# Nanobody edits against an adenine-specific DNA methyltransferase

The target was a site-specific DNA-methyltransferase (adenine-specific).

Target sequence: MQVKSKQRVADFGEVYTNEREVNAMLDLVKDQTTNPDKTFLEPACGTGNFLVEILRRKLEAVAKRHRKIQTDYELYAVISVGSLYGIDILEDNVRECRKRLLAIFTQHYQSQFPKTYQEKCIRSAEVILSKNILHGDALELKTVKDKKDIVFTEWKPSGKQLQRRDFVYDELVNKNYDADAPEYSDEGNKPEVFKSIKDYPPIHFLELGNDNTL

Starting nanobody, numbered sequentially along the chain: QVQLVESGGGSVQAGGSLRLSCAASGSTSSIAAMGWFRQAPGKEREGVAALVTSTGSTYYADSVKGRFTVSLDNAKNTVYLQMNSLKPEDTALYYCAAKAILKFRGGFLITLLYWGQGTQVTVSA

Folding the sequences together gives this model.
């Protein structure tokens, strides 16, 4: 009964290890992968093959749009990290996924600003990854270690600050999202965000590593 | 939801050919890629071939390049695996898989991997 829940099933990304094949699969949602605000969640993310390629695309778009002003690049690069969510049942995969995503962020950021990059910005990305890439059972909708609801944090910019609030993964996936309704409201407004279970004080995007409320 | 049904497995002598089919139903417009995996006894499941639905791009494991061909019939939402010059080492349970990108509440895009039940391919020496 439980054997299949712990087995790793190869992702399409693992069949093809080079970024070309993964990127060809992402072309279906191409314009979504270049929008830093558009959220992606992979409930069996493995070591992050898809999330890594999404981040590469988002960071390239951020540089094209914002590289002229370093703090604008930094903000939207951090938001790009904040838009990615993952769950994996294996703790080693979670650690590797976080490591790979942080390496992509850091390498791209340092290539854009090799003399002026700020360690606080890298640390903010690391904090976000610790909240967004989680050791959980996506079928049971629970964390692995203590069997609690899987909780993610939403990260939205307001000027140079981040507005942050927690939401429950179970509510995202178990409120049936009818294809007739999910894309738009009556007047084209954004769909309502899920019920927040905790709101955090706003904080400057570079200061996440110094925030004791996380 | 996406459902996948494989067919076309069977037994064949080395050097022979088989054609596998996988019909997709349900939310098929959300499917970004389809392909084939296989699992031989005592081994982990491995990727064989895949196809990106929007571009038609194809990908093959090194062990099957030149012998296997993956193709898609968009009208039937059916992916095929033409297996030629089969070898005993191709013996395995072959699975169809589909990677879907679904839109959920709050504008979330969620990636899911769907599997068929598998079809047996046996290649005798």
């Amino acid at each position: 009964m439980q054997v299949k829940s712990k087995q790793r099933v190869a992702d399409f990304g693992e069949v093809y290890t080079n970024e070309r094949e993964v990127n060809a699969m992402l072309d279906l949602v191409k314009d979504q992968t270049t929008n830093p605000d558009k959220t992606f969640l992979e409930p069996a993310c493995g070591t992050g093959n898809f999330l890594v390629e999404i981040l590469r695309r988002k960071l390239e778009a951020v540089a094209k749009r914002h590289r002229k002003i370093q703090t604008d690049y930094e903000l939207y690069a951090v938001i790009s990290v904040g838009s990615l969510y993952g769950i994996d049942i294996l703790e080693d995969n979670v650690r590797e996924c976080r490591k790979r995503l942080l390496a992509i962020f850091t390498q791209h950021y340092q290539s854009q600003f090799p003399k002026t990059y700020q360690e606080k910005c890298i640390r903010s990305a690391e904090v976000i990854l610790s909240k967004n890439i989680l050791h959980g059972d996506a079928l049971e909708l629970k964390t692995v270690k203590d069997k609690k609801d899987i909780v993610f944090t939403e990260w939205k910019p307001s000027g140079k600050q981040l507005q942050r609030r927690d939401f429950v993964y179970d509510e995202l996936v178990n409120k049936n999202y009818d294809a007739d309704a999910p894309e738009y409201s009556d007047e084209g407004n954004k769909p309502e965000v899920f019920k927040s279970i905790k709101d955090y004080p706003p904080i400057h995007f570079l200061e996440l590593g110094n925030d004791n409320t996380l | 939801q996406v459902q996948l049904v494989e067919s076309g497995g069977g037994s064949v002598q080395a050097g022979g050919s088989l054609r596998l089919s996988c019909a997709a139903s349900g939310s098929t417009s959300s499917i970004a890629a389809m392909g084939w995996f296989r699992q031989a006894p005592g081994k982990e499941r491995e990727g064989v071939a895949a196809l990106v639905t929007s571009t038609g791009s194809t990908y093959y494991a090194d062990s099957v390049k030149g012998r296997f061909t993956v193709s898609l019939d968009n009208a039937k939402n059916t992916v095929y695996l033409q297996m030629n010059s089969l070898k005993p080492e191709d013996t395995a349970l072959y699975y169809c898989a589909a990677k879907a990108i679904l839109k959920f509440r709050g504008g979330f895009l969620i990636t899911l991997l769907y599997w068929g039940q598998g079809t047996q391919v046996t290649v005798s020496a």

All structures and changes in binding were computed, and none was checked by experiment.

## 1. V52W and R105V

With V52W in CDR2 and R105V in CDR3, the nanobody underperformed the starting design in silico. W52 traded the target's A24 for Y16 and E21, while V105 gave up arginine's contacts with target Y177 and F194. The binder also moved, perhaps to accommodate the bulky indole. The starting design remained the parent sequence.

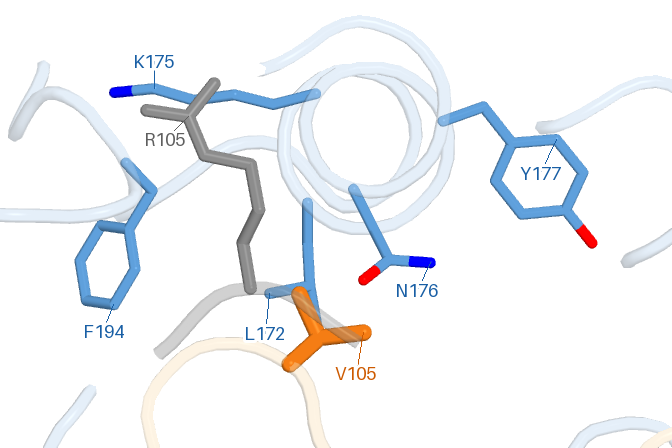
R105V near target Y177 and F194, with the old side chain gray, the new one orange and target residues blue. The close-ups each come from a single predicted structure, whose polar contacts are dashed; the text counts only contacts that most of the models share.

## 2. G35F, A98M and G106Y

G35F in CDR1, with A98M and G106Y in CDR3, left predicted affinity about level and was not kept. F35 reached target Y16 and M25, Y106 hydrogen-bonded to the target's V193 backbone, and M98 found no lasting partner. As the binder shifted, its framework F37 left target A10 and D11, possibly offsetting those gains.

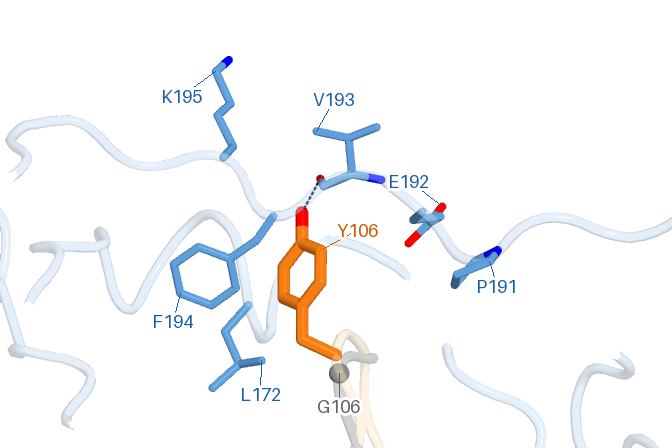
G106Y beside target E192, V193 and F194.

## 3. F104W and G106P

The CDR3 pair F104W and G106P was computed to be unfavorable and was dropped. F104 had rested against the target's helical L172 and V173. The variant could not be placed reliably, so contacts offered no explanation, though a larger ring or a stiffer backbone might have disturbed the loop.

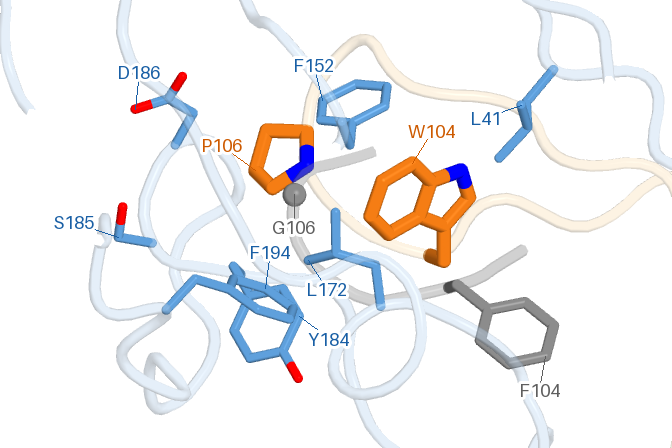
F104W and G106P with target L172 and F194.

## 4. F108M and I110L

After F108M and I110L in CDR3, predicted affinity was far below that of the parent sequence, which stayed in place. F108 had sat among target T39, L41, Y85, F167 and L172, with I110 against L41, P43 and L172. No dependable binding mode emerged. Both replacements were hydrophobic, suggesting that shape mattered too.

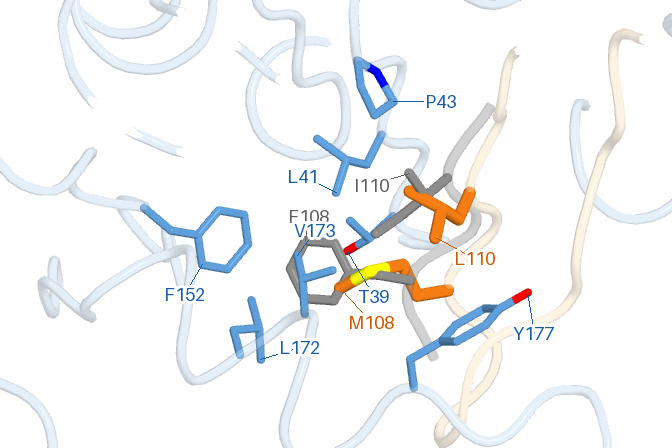
F108M and I110L with target L41, P43 and L172.

## 5. A50S, V52Y and G106K

Combining A50S and V52Y in CDR2 with G106K in CDR3 gave an expected weaker binder, which was discarded. A50 had touched target F12 and Y16, and V52 had touched A24 and M25. The variant's placement was uncertain, so crowding by tyrosine, as with tryptophan earlier, was only a possibility.

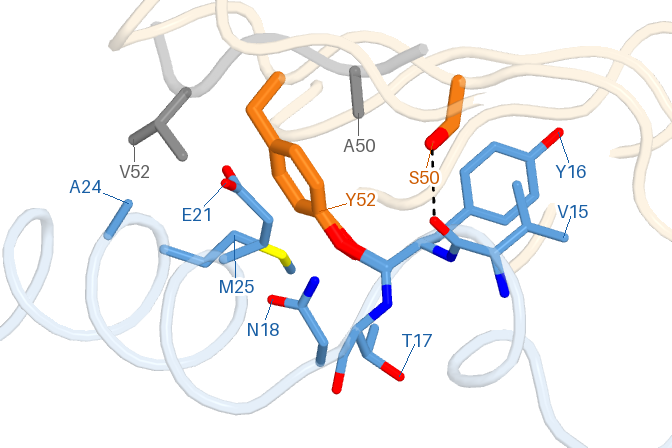
V52Y and A50S with target Y16, A24 and M25.

## 6. G35K, A97T and G106F

G35K in CDR1, plus A97T and G106F in CDR3, performed on a par with the parent sequence in silico and was not retained. K35 formed a salt bridge with target E21, T97 hydrogen-bonded to Y16, and F106 met L172 and F194. Meanwhile the binder moved and its F37 lost target A10, D11 and F12, so new contacts seemed merely to replace old ones.

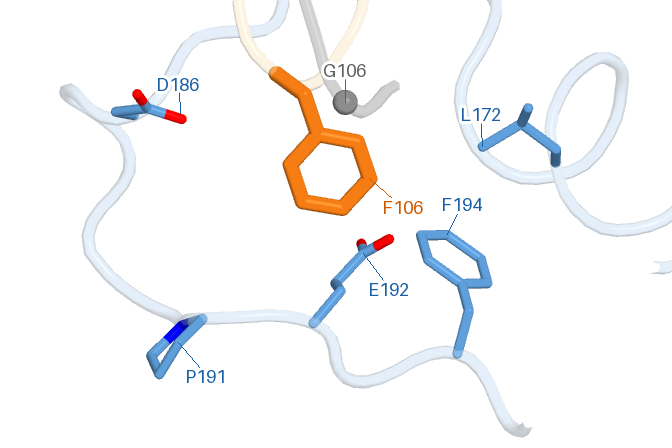
G106F near target L172 and F194.

## 7. A32F

The CDR1 edit A32F was computed to be roughly neutral and was left behind. Alanine had touched target L28, whereas the ring lay against M25. In the altered pose, binder A33 lost M25, so the extra bulk apparently just redistributed the packing.

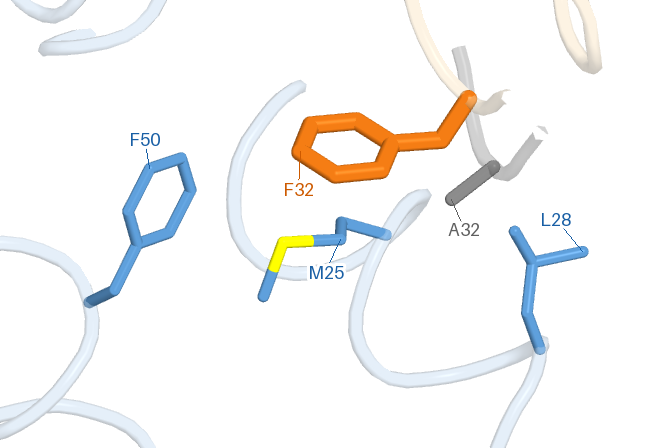
A32F with target M25 and L28.

## 8. R105W and F108D

R105W and F108D, both in CDR3, underperformed severely in silico, leaving the parent sequence unchanged. No trustworthy complex was obtained. Placing a carboxylate where F108 had met the target's hydrophobic L41, F167 and L172 was plausibly costly, although R105W may have contributed.

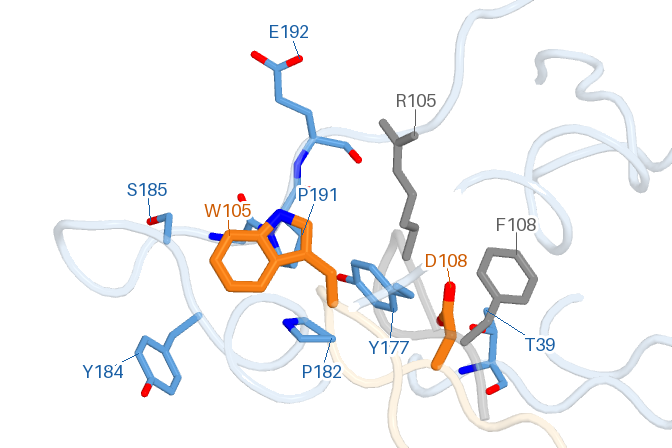
R105W and F108D laid onto the earlier design's pose, with target T39 and Y177.

## 9. F108W

F108W alone raised predicted affinity, and this variant became the parent sequence. In CDR3, the indole kept phenylalanine's target partners, T39, L41, Y85, F167 and L172, and probably filled that pocket more fully. Neighboring binder G107 gained a backbone hydrogen bond with target T39, although binder R105 lost Y177.

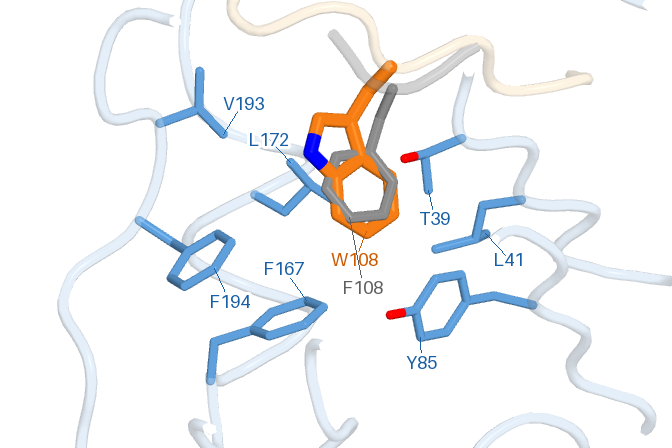
F108W among target T39, L41, Y85, F167 and L172.

## 10. S30T, I101P and F104Y

S30T in CDR1, with I101P and F104Y in CDR3, was computed to be strongly unfavorable and was set aside. T30 made no stable contact, and P101 touched target M25 instead of V29. Y104 left target V173 and Y177 to hydrogen-bond with Q32, and the binder shifted. Either the proline or the new hydroxyl could have reorganized CDR3.

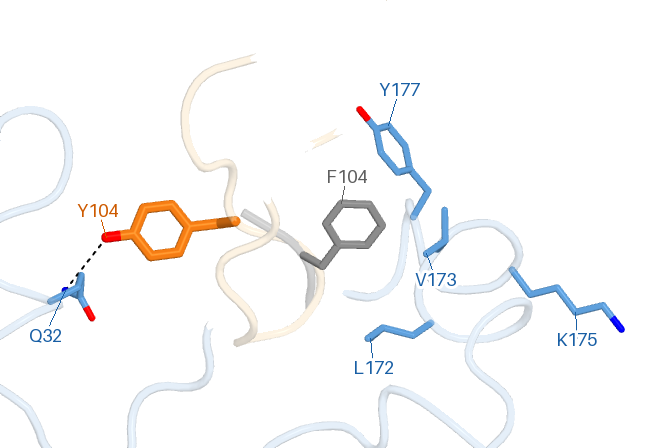
F104Y with target Q32, V173 and Y177.

## 11. R105K and L113E

With R105K and L113E in CDR3, the design outperformed the parent sequence in silico and replaced it. K105 kept target V193 and added N176. E113 retained leucine's contacts with target D11 and F12 and hydrogen-bonded to the F12 backbone, despite the like charge of D11 nearby. Framework F37, R45 and W115 also gained contacts at target A10 and D11. Better seating there may have helped, but neither edit was tested alone.

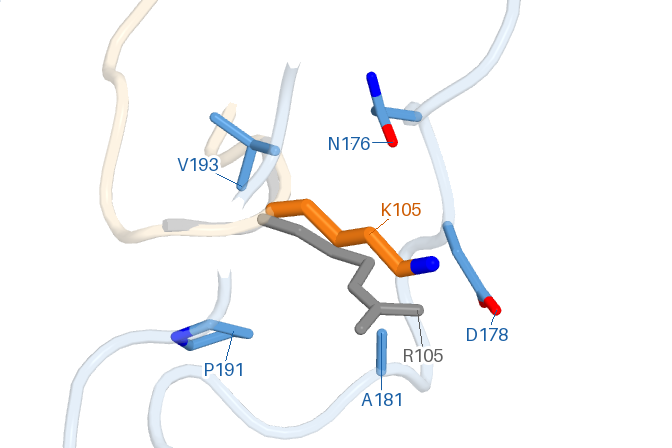
R105K near target N176 and V193.

## 12. V52I

V52I in CDR2 made little difference to predicted affinity, so valine stayed. Isoleucine preserved the contacts with target Y16, A24 and M25 and added E21. This helical surface appeared to tolerate an extra carbon without rewarding it.

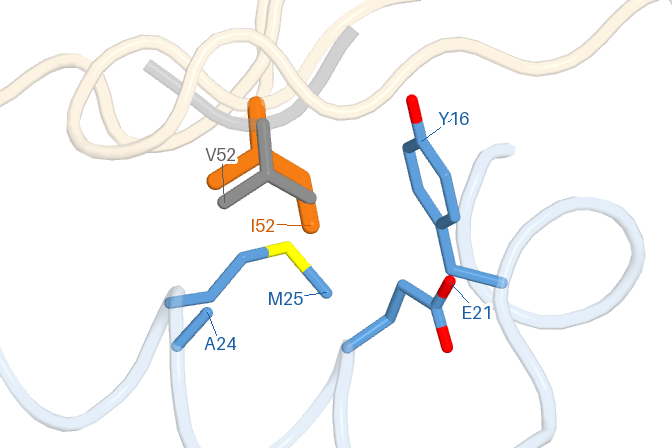
V52I with target Y16, E21, A24 and M25.

## 13. K105R, L109Y and T111I

The CDR3 edits K105R, L109Y and T111I produced an expected stronger binder, which became the parent sequence. Y109 added target K38 to leucine's V29, Q32 and F40, while I111 added E42 to threonine's F50. Both kept their backbone hydrogen bonds to the target's T39–L41 strand. The restored R105 touched target A181 instead of N176 and V193. Fuller packing along the strand was a plausible cause, though the edits were not separated.

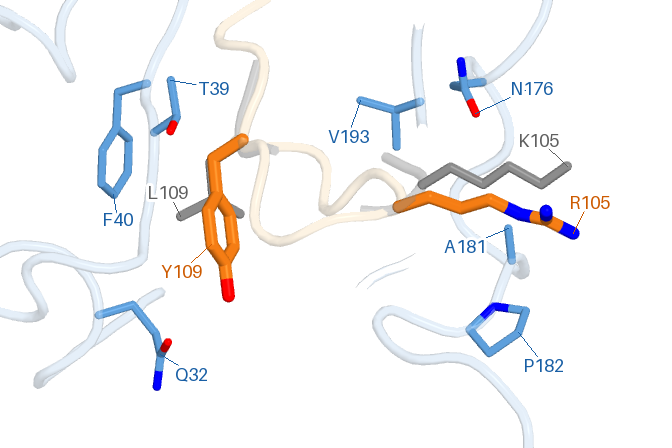
L109Y and K105R with target Q32, F40 and A181.

## 14. R105K and G106T

Predicted affinity was essentially unchanged by R105K and G106T in CDR3, and neither was kept. Both new side chains touched target N176, but binder G107 lost its hydrogen bond to target T39 and Y109 lost K38. Across the steps, lysine showed no consistent advantage over arginine at 105.

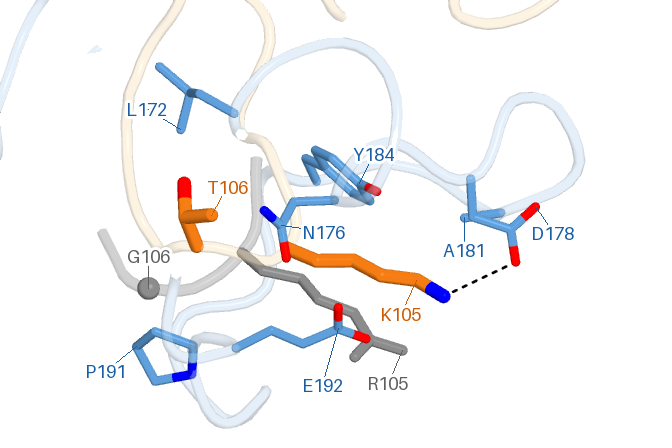
R105K and G106T near target N176 and A181.

## 15. G35K, A98H and W108Y

G35K in CDR1, with A98H and W108Y in CDR3, lowered predicted affinity sharply and was not adopted. K35 again paired with target E21, and H98 found no steady partner. Y108 lost tryptophan's contacts with target L41, Y85 and F167. Since G35K had been tolerated in step 6, the poorly filled pocket was the likelier cause, though unproven.

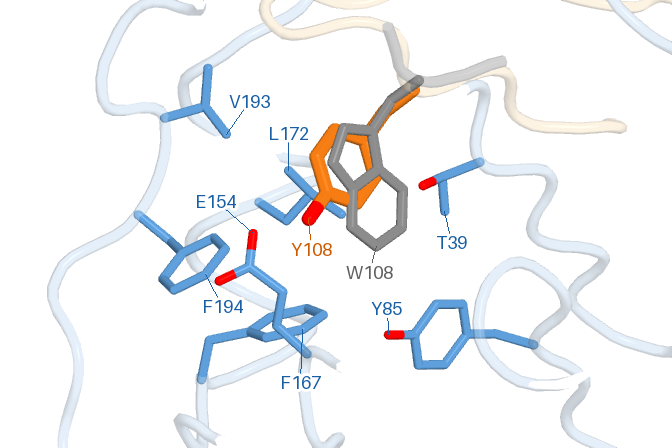
W108Y with target T39, Y85, F167 and L172.

## The final design

The best design came from step 13 and carried F108W, L109Y, T111I and L113E. It was expected to be a much stronger binder than the start, and its interface was modelled with confidence.

Final sequence: QVQLVESGGGSVQAGGSLRLSCAASGSTSSIAAMGWFRQAPGKEREGVAALVTSTGSTYYADSVKGRFTVSLDNAKNTVYLQMNSLKPEDTALYYCAAKAILKFRGGWYIILEYWGQGTQVTVSA

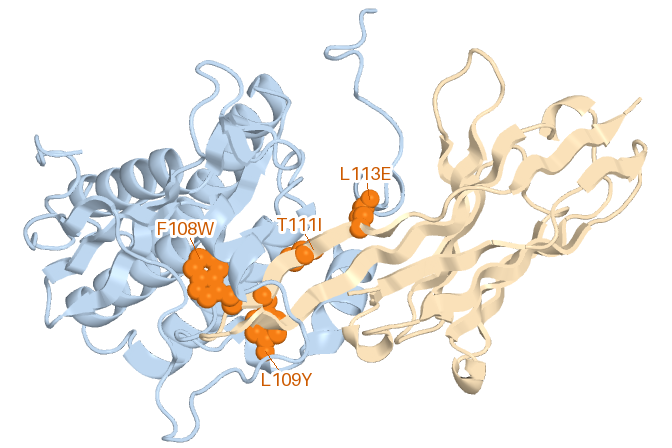
The final complex, with the target pale blue, the binder pale orange and side chains that differ from the start as orange spheres.

## What this target wants

The predictions favored a CDR3 paired by backbone hydrogen bonds with the target's T39–L41 strand and anchored by a large hydrophobic ring at 108. Tryptophan, filling the pocket around target L41, Y85, F167 and L172, was the only edit shown to help by itself. Tyrosine at 109 and isoleucine at 111 were favored together. Glutamate at 113, bonding to the target's F12 backbone, was favored alongside another edit.

The modelled interface also relied on binder F37 against target A10–V15, a compact aliphatic residue at 52 against A24 and M25, K99 paired with target E42, and F104 against V173 and Y177. Position 105 accepted arginine or lysine.

The predictions argued against methionine, aspartate or tyrosine at 108, aromatics at 52, replacing F104, and proline at 101 or 106, although each was tried only in combination. Added bulk at 32, 35 or 106 often made new contacts without raising predicted affinity.